Redesigning a nanobody against a putative pre-16S rRNA nuclease

Our target was a putative pre-16S rRNA nuclease from Gammaproteobacteria.

Here is its sequence: MNNYFLLGIDYGQKKSGLAIGQSITKSCRPLKIIYNNLLDEIEATVLEWDIKIIIIGYPEYKKEGKIQKKIKLLSEEIKTRINNQIKIILHNEALTSEMAKSKFKEMRNKGLTKKKLSDYDDISASIILQSWVNENIID

And here is the starting nanobody: DVQLQASGGGSVQAGGSLRLSCVASQNLPSDFVLGWYRQVPGSQRERVALILEDIIAYAGSVEGRFTISRDNAKNSIYLQMNNLKPEDSAVYYCRAHDGFTYWGQGTQVTVSS

The predicted pose of the binder on its target:
Amino acid sequence: MNNYFLLGIDYGQKKSGLAIGQSITKSCRPLKIIYNNLLDEIEATVLEWDIKIIIIGYPEYKKEGKIQKKIKLLSEEIKTRINNQIKIILHNEALTSEMAKSKFKEMRNKGLTKKKLSDYDDISASIILQSWVNENIID
Amino acid sequence: DVQLQASGGGSVQAGGSLRLSCVASQNLPSDFVLGWYRQVPGSQRERVALILEDIIAYAGSVEGRFTISRDNAKNSIYLQMNNLKPEDSAVYYCRAHDGFTYWGQGTQVTVSS
């Protein structure tokens, strides 16, 4: 039985969401939204939480675009600068992030959540991370 | 503006126990990252324990011996420290984080061999 921590990332050009997960409980929680210095913030989080696995949402399109290339570059930078032992997994999230945004906006419009208007990127990261954890971490 | 007040430090023999408390000036929502850090003179503060909702992480050197908990009714965070060792001697600080970082004042823990 191995207890370790995972980092979920919903990458965006203007802002990115981070989430934290725990293998033994399979719990995933939104952590924070990053507007600047993403690699530095990832490094700080990896060190603070002793992250062993990073799951980065990866939109799957027929043709690789600019955002997919930036996600692959981020993955390389994490391995090179932060920790080459860390496992980095690109997880298909094409509909998960849009569904999370729509769900959050609907909940806000109906008065069902008190979260700030700009706080759903880390929720999206937690949904991405939870999807991977549910599919891949076996009790 | 959150203010944190830590207490419960003291002197104890190796193998003993202490319980640190940290009281916040206001209710801390569940999405705050709460924790305990420690520092010896001349070194950086090091993470001892973190809690975010049901997710709890410990430094490897204290896992199995220390327990972090929170009591929302009392706006309090605790660190139960068992089987204390001389290397646990440090000033302990509580921290709350919601995008801004709030530190408590330190409380000294001294463990004699």

Everything I say about binding comes from predicted structures, and neither structures nor outcomes were measured.

The first step was L52Y, in the binder's CDR2, numbering straight along each chain. When it was modeled, the complex was strongly destabilized. Leu52 had rested against the target's Arg29, whereas the tyrosine variant could not be placed reliably. The larger ring may have been hard to accommodate.

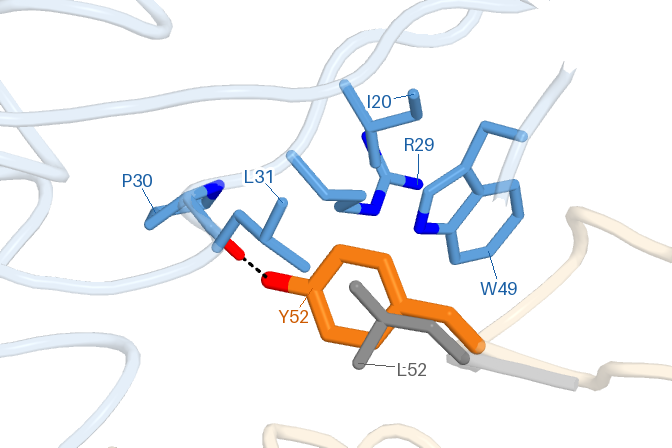
L52Y is shown with the old side chain gray, the new one orange, and target residues Ile20, Arg29, Pro30, Leu31 and Trp49 blue. Dashes in these pictures mark polar contacts in a single prediction; only those that persist from model to model count as bonds in the text.

Back on the starting baseline, the next replacement was L52D. The predicted outcome was a steep decline in binding. You might expect aspartate to pair with the target's Arg29, but no trustworthy arrangement emerged. Perhaps leucine's nonpolar surface mattered more than a complementary charge.

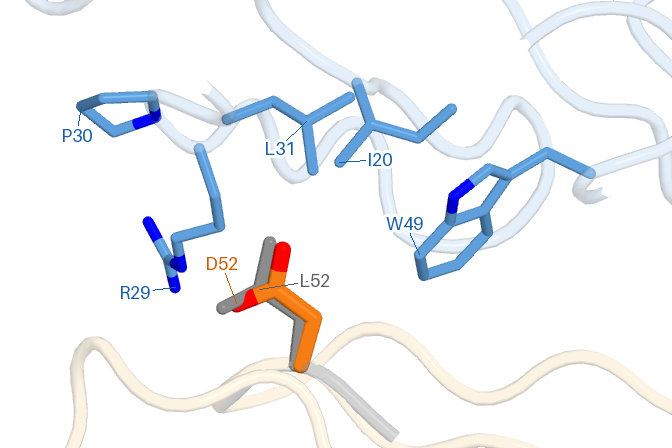
L52D is overlaid on the baseline pose beside target residues Ile20, Arg29, Leu31 and Trp49.

Introducing R95S, in the binder's CDR3, was predicted to lower binding sharply. Arg95 had formed a salt bridge with Glu48, on a target helix. Serine is short and neutral, and losing that bridge may explain why the binder's placement became uncertain.

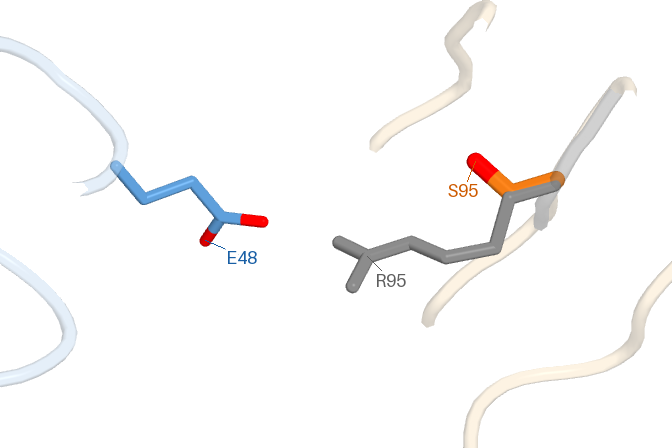
R95S is overlaid on the baseline pose with the target's Glu48.

The L52Q mutant was expected to bind far less avidly than the baseline. Leucine's contact with the target's Arg29 again gave way to an unresolved binding mode. Aromatic, acidic and neutral polar replacements had all fared badly, suggesting a need for a compact hydrophobic side chain.

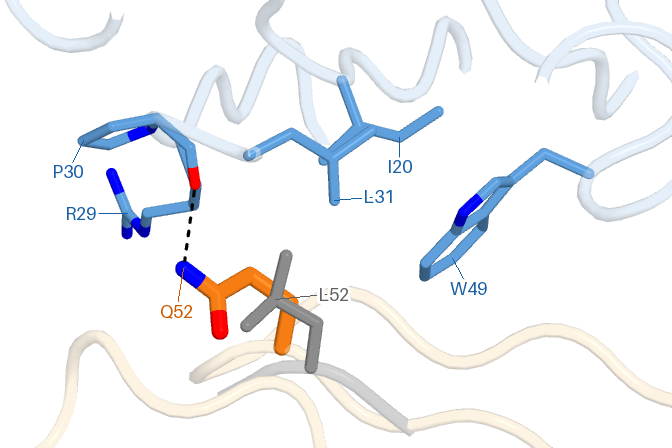
L52Q appears among target residues Ile20, Arg29, Leu31 and Trp49.

When R95I was modeled, the complex was greatly destabilized. Isoleucine offered more bulk than serine but no charge for the target's Glu48, and no dependable pose was found. The salt bridge therefore looked important, and the binder kept Arg95.

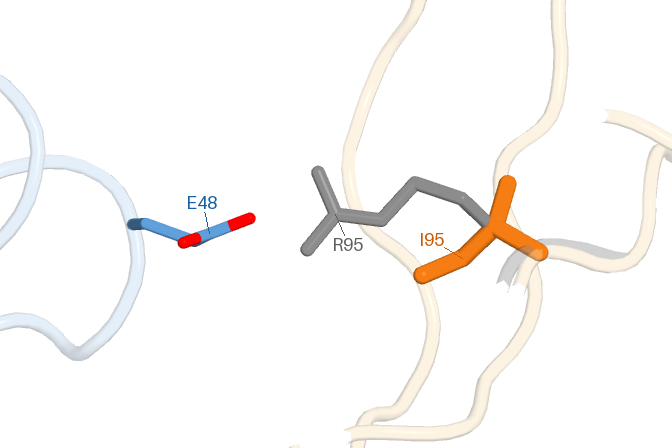
R95I is superimposed on the baseline pose near the target's Glu48.

The next step made E53K in CDR2, and the outcome was a decline in predicted binding. The binder's Glu53 had lain against the target's Arg29 and formed a salt bridge with it. Lysine kept the packing but brought two positive charges together, a plausible penalty. A new contact between the binder's Ile55 and the target's Trp49 did not make up the loss.

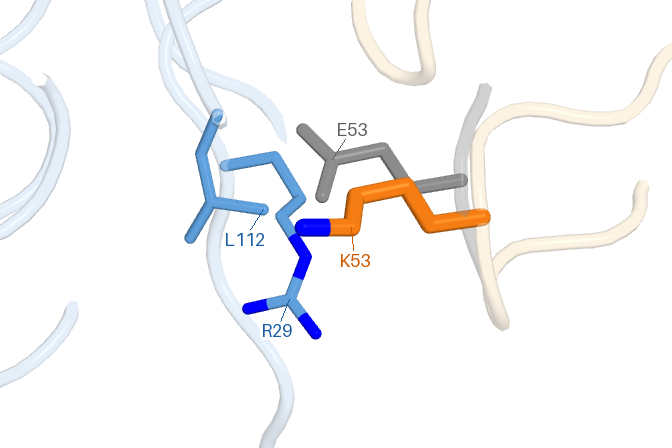
E53K is shown with target residues Arg29 and Leu112.

Introducing D98K in CDR3 raised predicted binding, and this became the baseline. Neither side chain made a lasting contact with the target, although elsewhere the binder's Leu52 now met the target's Trp49. The charge reversal may have acted indirectly, through loop shape or longer-range electrostatics.

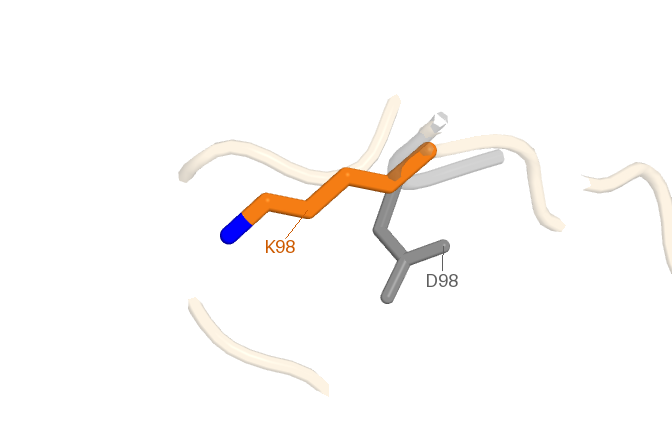
D98K is shown with no target residue near enough to draw.

The L50K mutant, altered in CDR2, was expected to bind much less avidly than this new baseline. Like leucine, lysine lay against the target's Glu48 and Trp49, and it added a salt bridge to Glu48 and a hydrogen bond to that residue's backbone. However, the binder's Leu52 lost its contact with Trp49. That loss, or the cost of partly burying a charge, may have outweighed the new bonds.

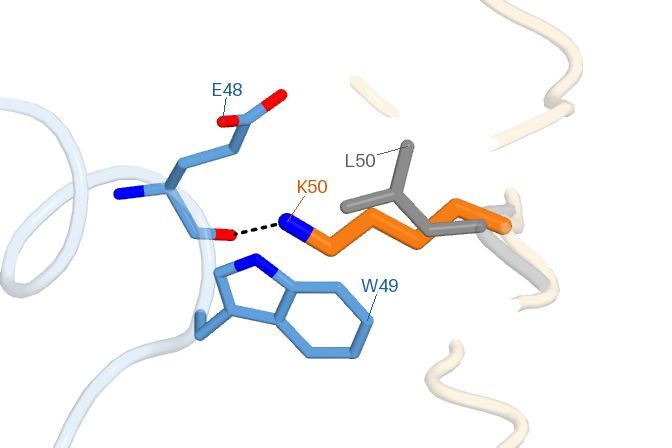
L50K appears beside target residues Glu48 and Trp49.

When H97K was modeled in CDR3, the complex was stabilized. The binder's His97 had only grazed the target's Lys32, and the new lysine put a like charge near it, so the contacts do not explain the gain. H97K joined D98K in the baseline.

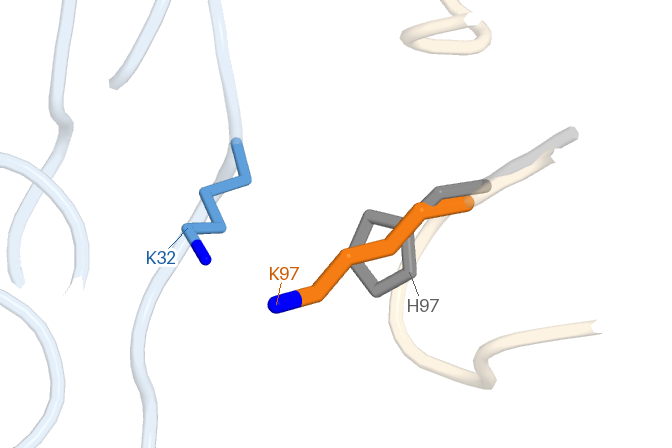
H97K is shown with the target's Lys32.

Then came A57S in CDR2, with essentially no change in predicted binding. Serine sat against the target's Phe5 and Trp49 just as alanine had, presumably because both are small. The binder's framework residue Arg47 also gained packing against the target's Glu48, but the baseline kept alanine.

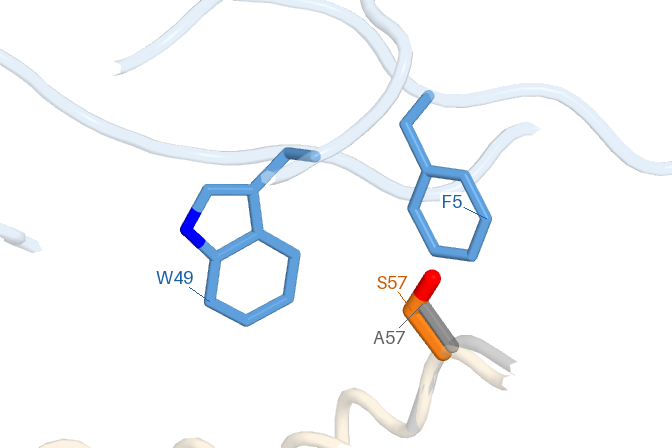
A57S appears beside target residues Phe5 and Trp49.

Introducing L50P left predicted binding about where it was. Proline preserved leucine's contacts with the target's Glu48 and Trp49, so its nonpolar ring may have served the same purpose. The binder's Arg47 gained packing against Glu48, while its Ile55 traded the target's Ser27 for Gln22. The replacement was not carried forward.

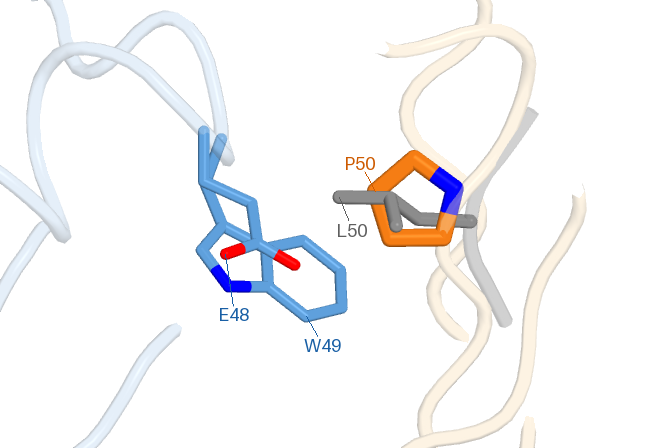
L50P is shown with target residues Glu48 and Trp49.

The K97R mutant was expected to bind about as well as the baseline. Arginine kept a positive charge near the target's Lys32, so the local chemistry changed little, and lysine stayed.

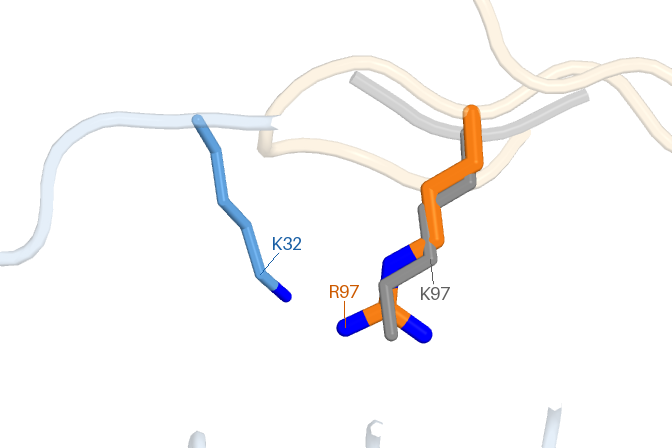
K97R appears near the target's Lys32.

When L50V was modeled, the complex was severely destabilized. Valine still touched the target's Glu48 and Trp49, and the binder's Arg47 gained the same packing it had with proline. The contacts do not account for the loss. Valine's branching next to the backbone may have fitted poorly where leucine and proline were tolerated.

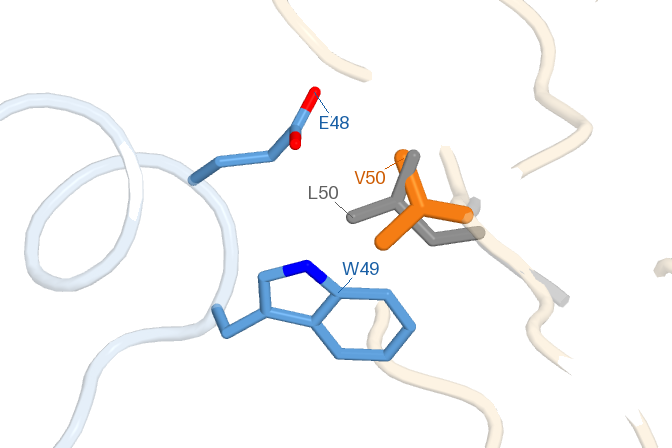
L50V is shown beside target residues Glu48 and Trp49.

The next replacement was E53Y in CDR2, and the outcome was an improvement in predicted binding. Tyrosine gave up glutamate's salt bridge to the target's Arg29 but still lay against that residue, and it also reached the target's Pro30, Met107 and Leu112. Meanwhile, the binder's Leu52 lost contact with Arg29. This partly nonpolar patch may have suited an uncharged residue better, and E53Y entered the baseline.

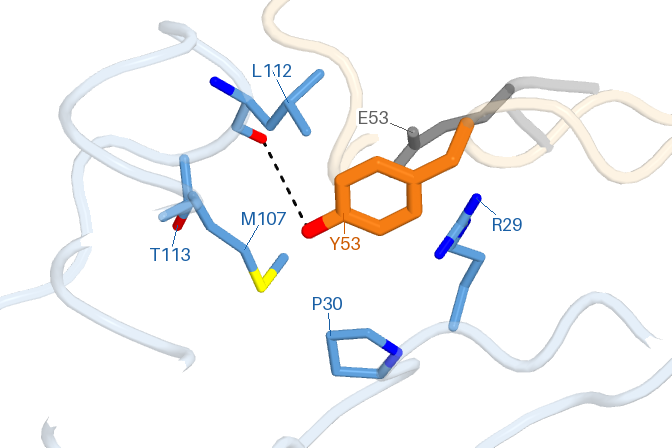
E53Y appears among target residues Arg29, Pro30, Met107 and Leu112.

Introducing S30H in CDR1 left predicted binding roughly unchanged. The binder's Ser30 had only brushed Leu112, in a target loop, and histidine found no consistent partner. There was apparently little to lose here, and serine stayed.

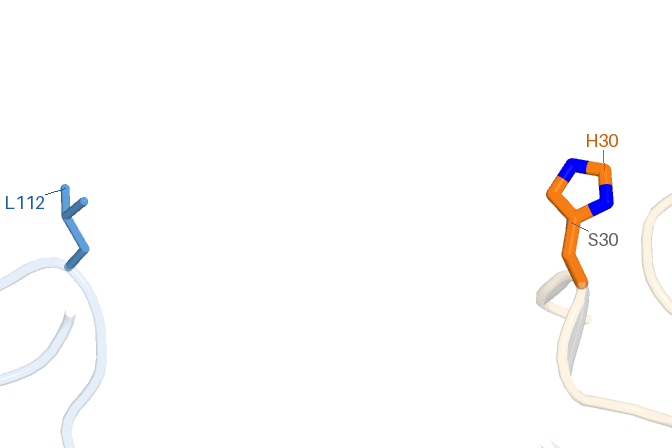
S30H is shown with the target's Leu112.

The Y53G mutant was expected to bind much as the baseline did. Glycine lost the ring's packing and scarcely reached the target's Arg29, while the binder's Leu52 regained its contact there. Tyrosine was retained, but we should hesitate to credit its ring for the earlier gain. Removing glutamate may have mattered more, or the restored leucine contact may have compensated.

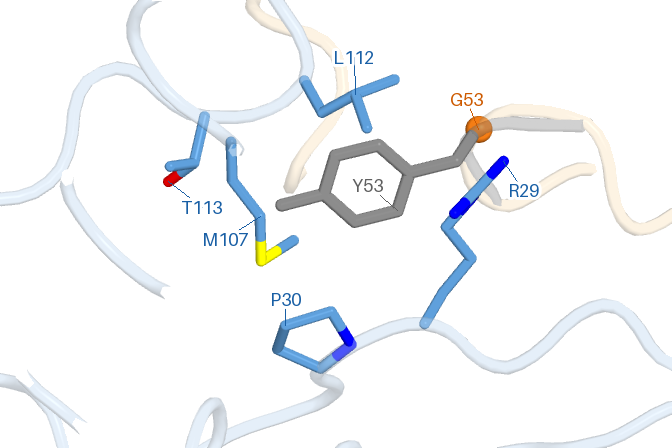
Y53G appears among target residues Arg29, Pro30, Met107 and Leu112.

When S30D was modeled, the complex was essentially unaffected. Aspartate, like serine, only skimmed the target's Leu112, which suggested a position at the edge of the interface. The baseline stayed as it was.

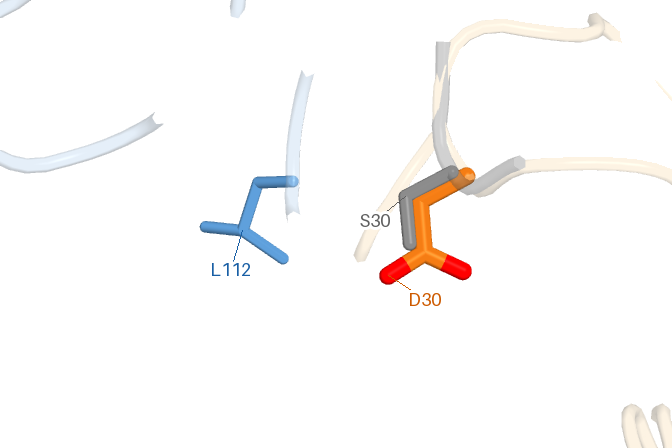
S30D is shown near the target's Leu112.

The best design overall carried E53Y, H97K and D98K. It was predicted to bind far better than the starting nanobody, with a confidently modeled interface.

Here is its sequence: DVQLQASGGGSVQAGGSLRLSCVASQNLPSDFVLGWYRQVPGSQRERVALILYDIIAYAGSVEGRFTISRDNAKNSIYLQMNNLKPEDSAVYYCRAKKGFTYWGQGTQVTVSS

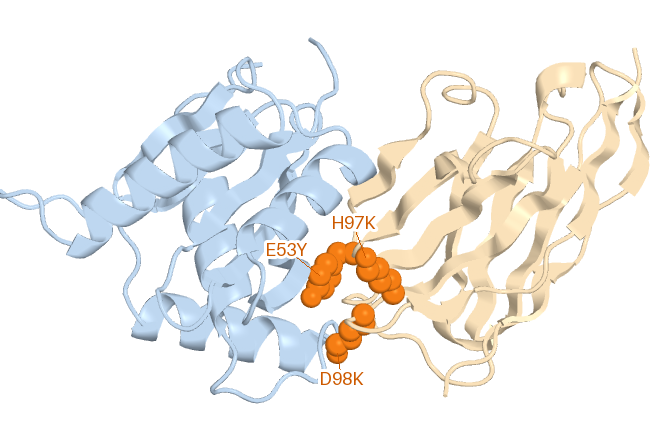
The whole final complex shows the target in pale blue, the binder in pale orange, and the side chains changed from the start as orange spheres.

So what does this target want from a binder? The predictions favored a nonpolar core supplied mainly by CDR2. In the final model, the binder's Leu52 met the target's Ile20, Leu31 and Trp49, and its Leu50 lay against Glu48 and Trp49. Its Ile55, never varied, covered target strand residues including Phe5, Ile20 and Arg29. A small residue at binder position 57, alanine or serine, fitted against the target's Phe5 and Trp49, and Val33 from CDR1 also touched that tryptophan.

Around this core, the favored design kept its polar anchors. The target's Glu48 took a salt bridge from the binder's Arg95 and hydrogen bonds from framework residues Tyr37 and Arg47. The binder's Asp54 bonded to the target's Ser27 and Arg29. Of these anchors, only Arg95 was tested. The predictions also favored an uncharged residue at binder position 53, lysine or arginine at 97, and lysine at 98, although no direct contact explained those last two preferences.

They argued against tyrosine, aspartate or glutamine at binder position 52, lysine or valine at 50, lysine at 53, and giving up Arg95. And as L50K showed us, an extra salt bridge was no guarantee of better predicted binding.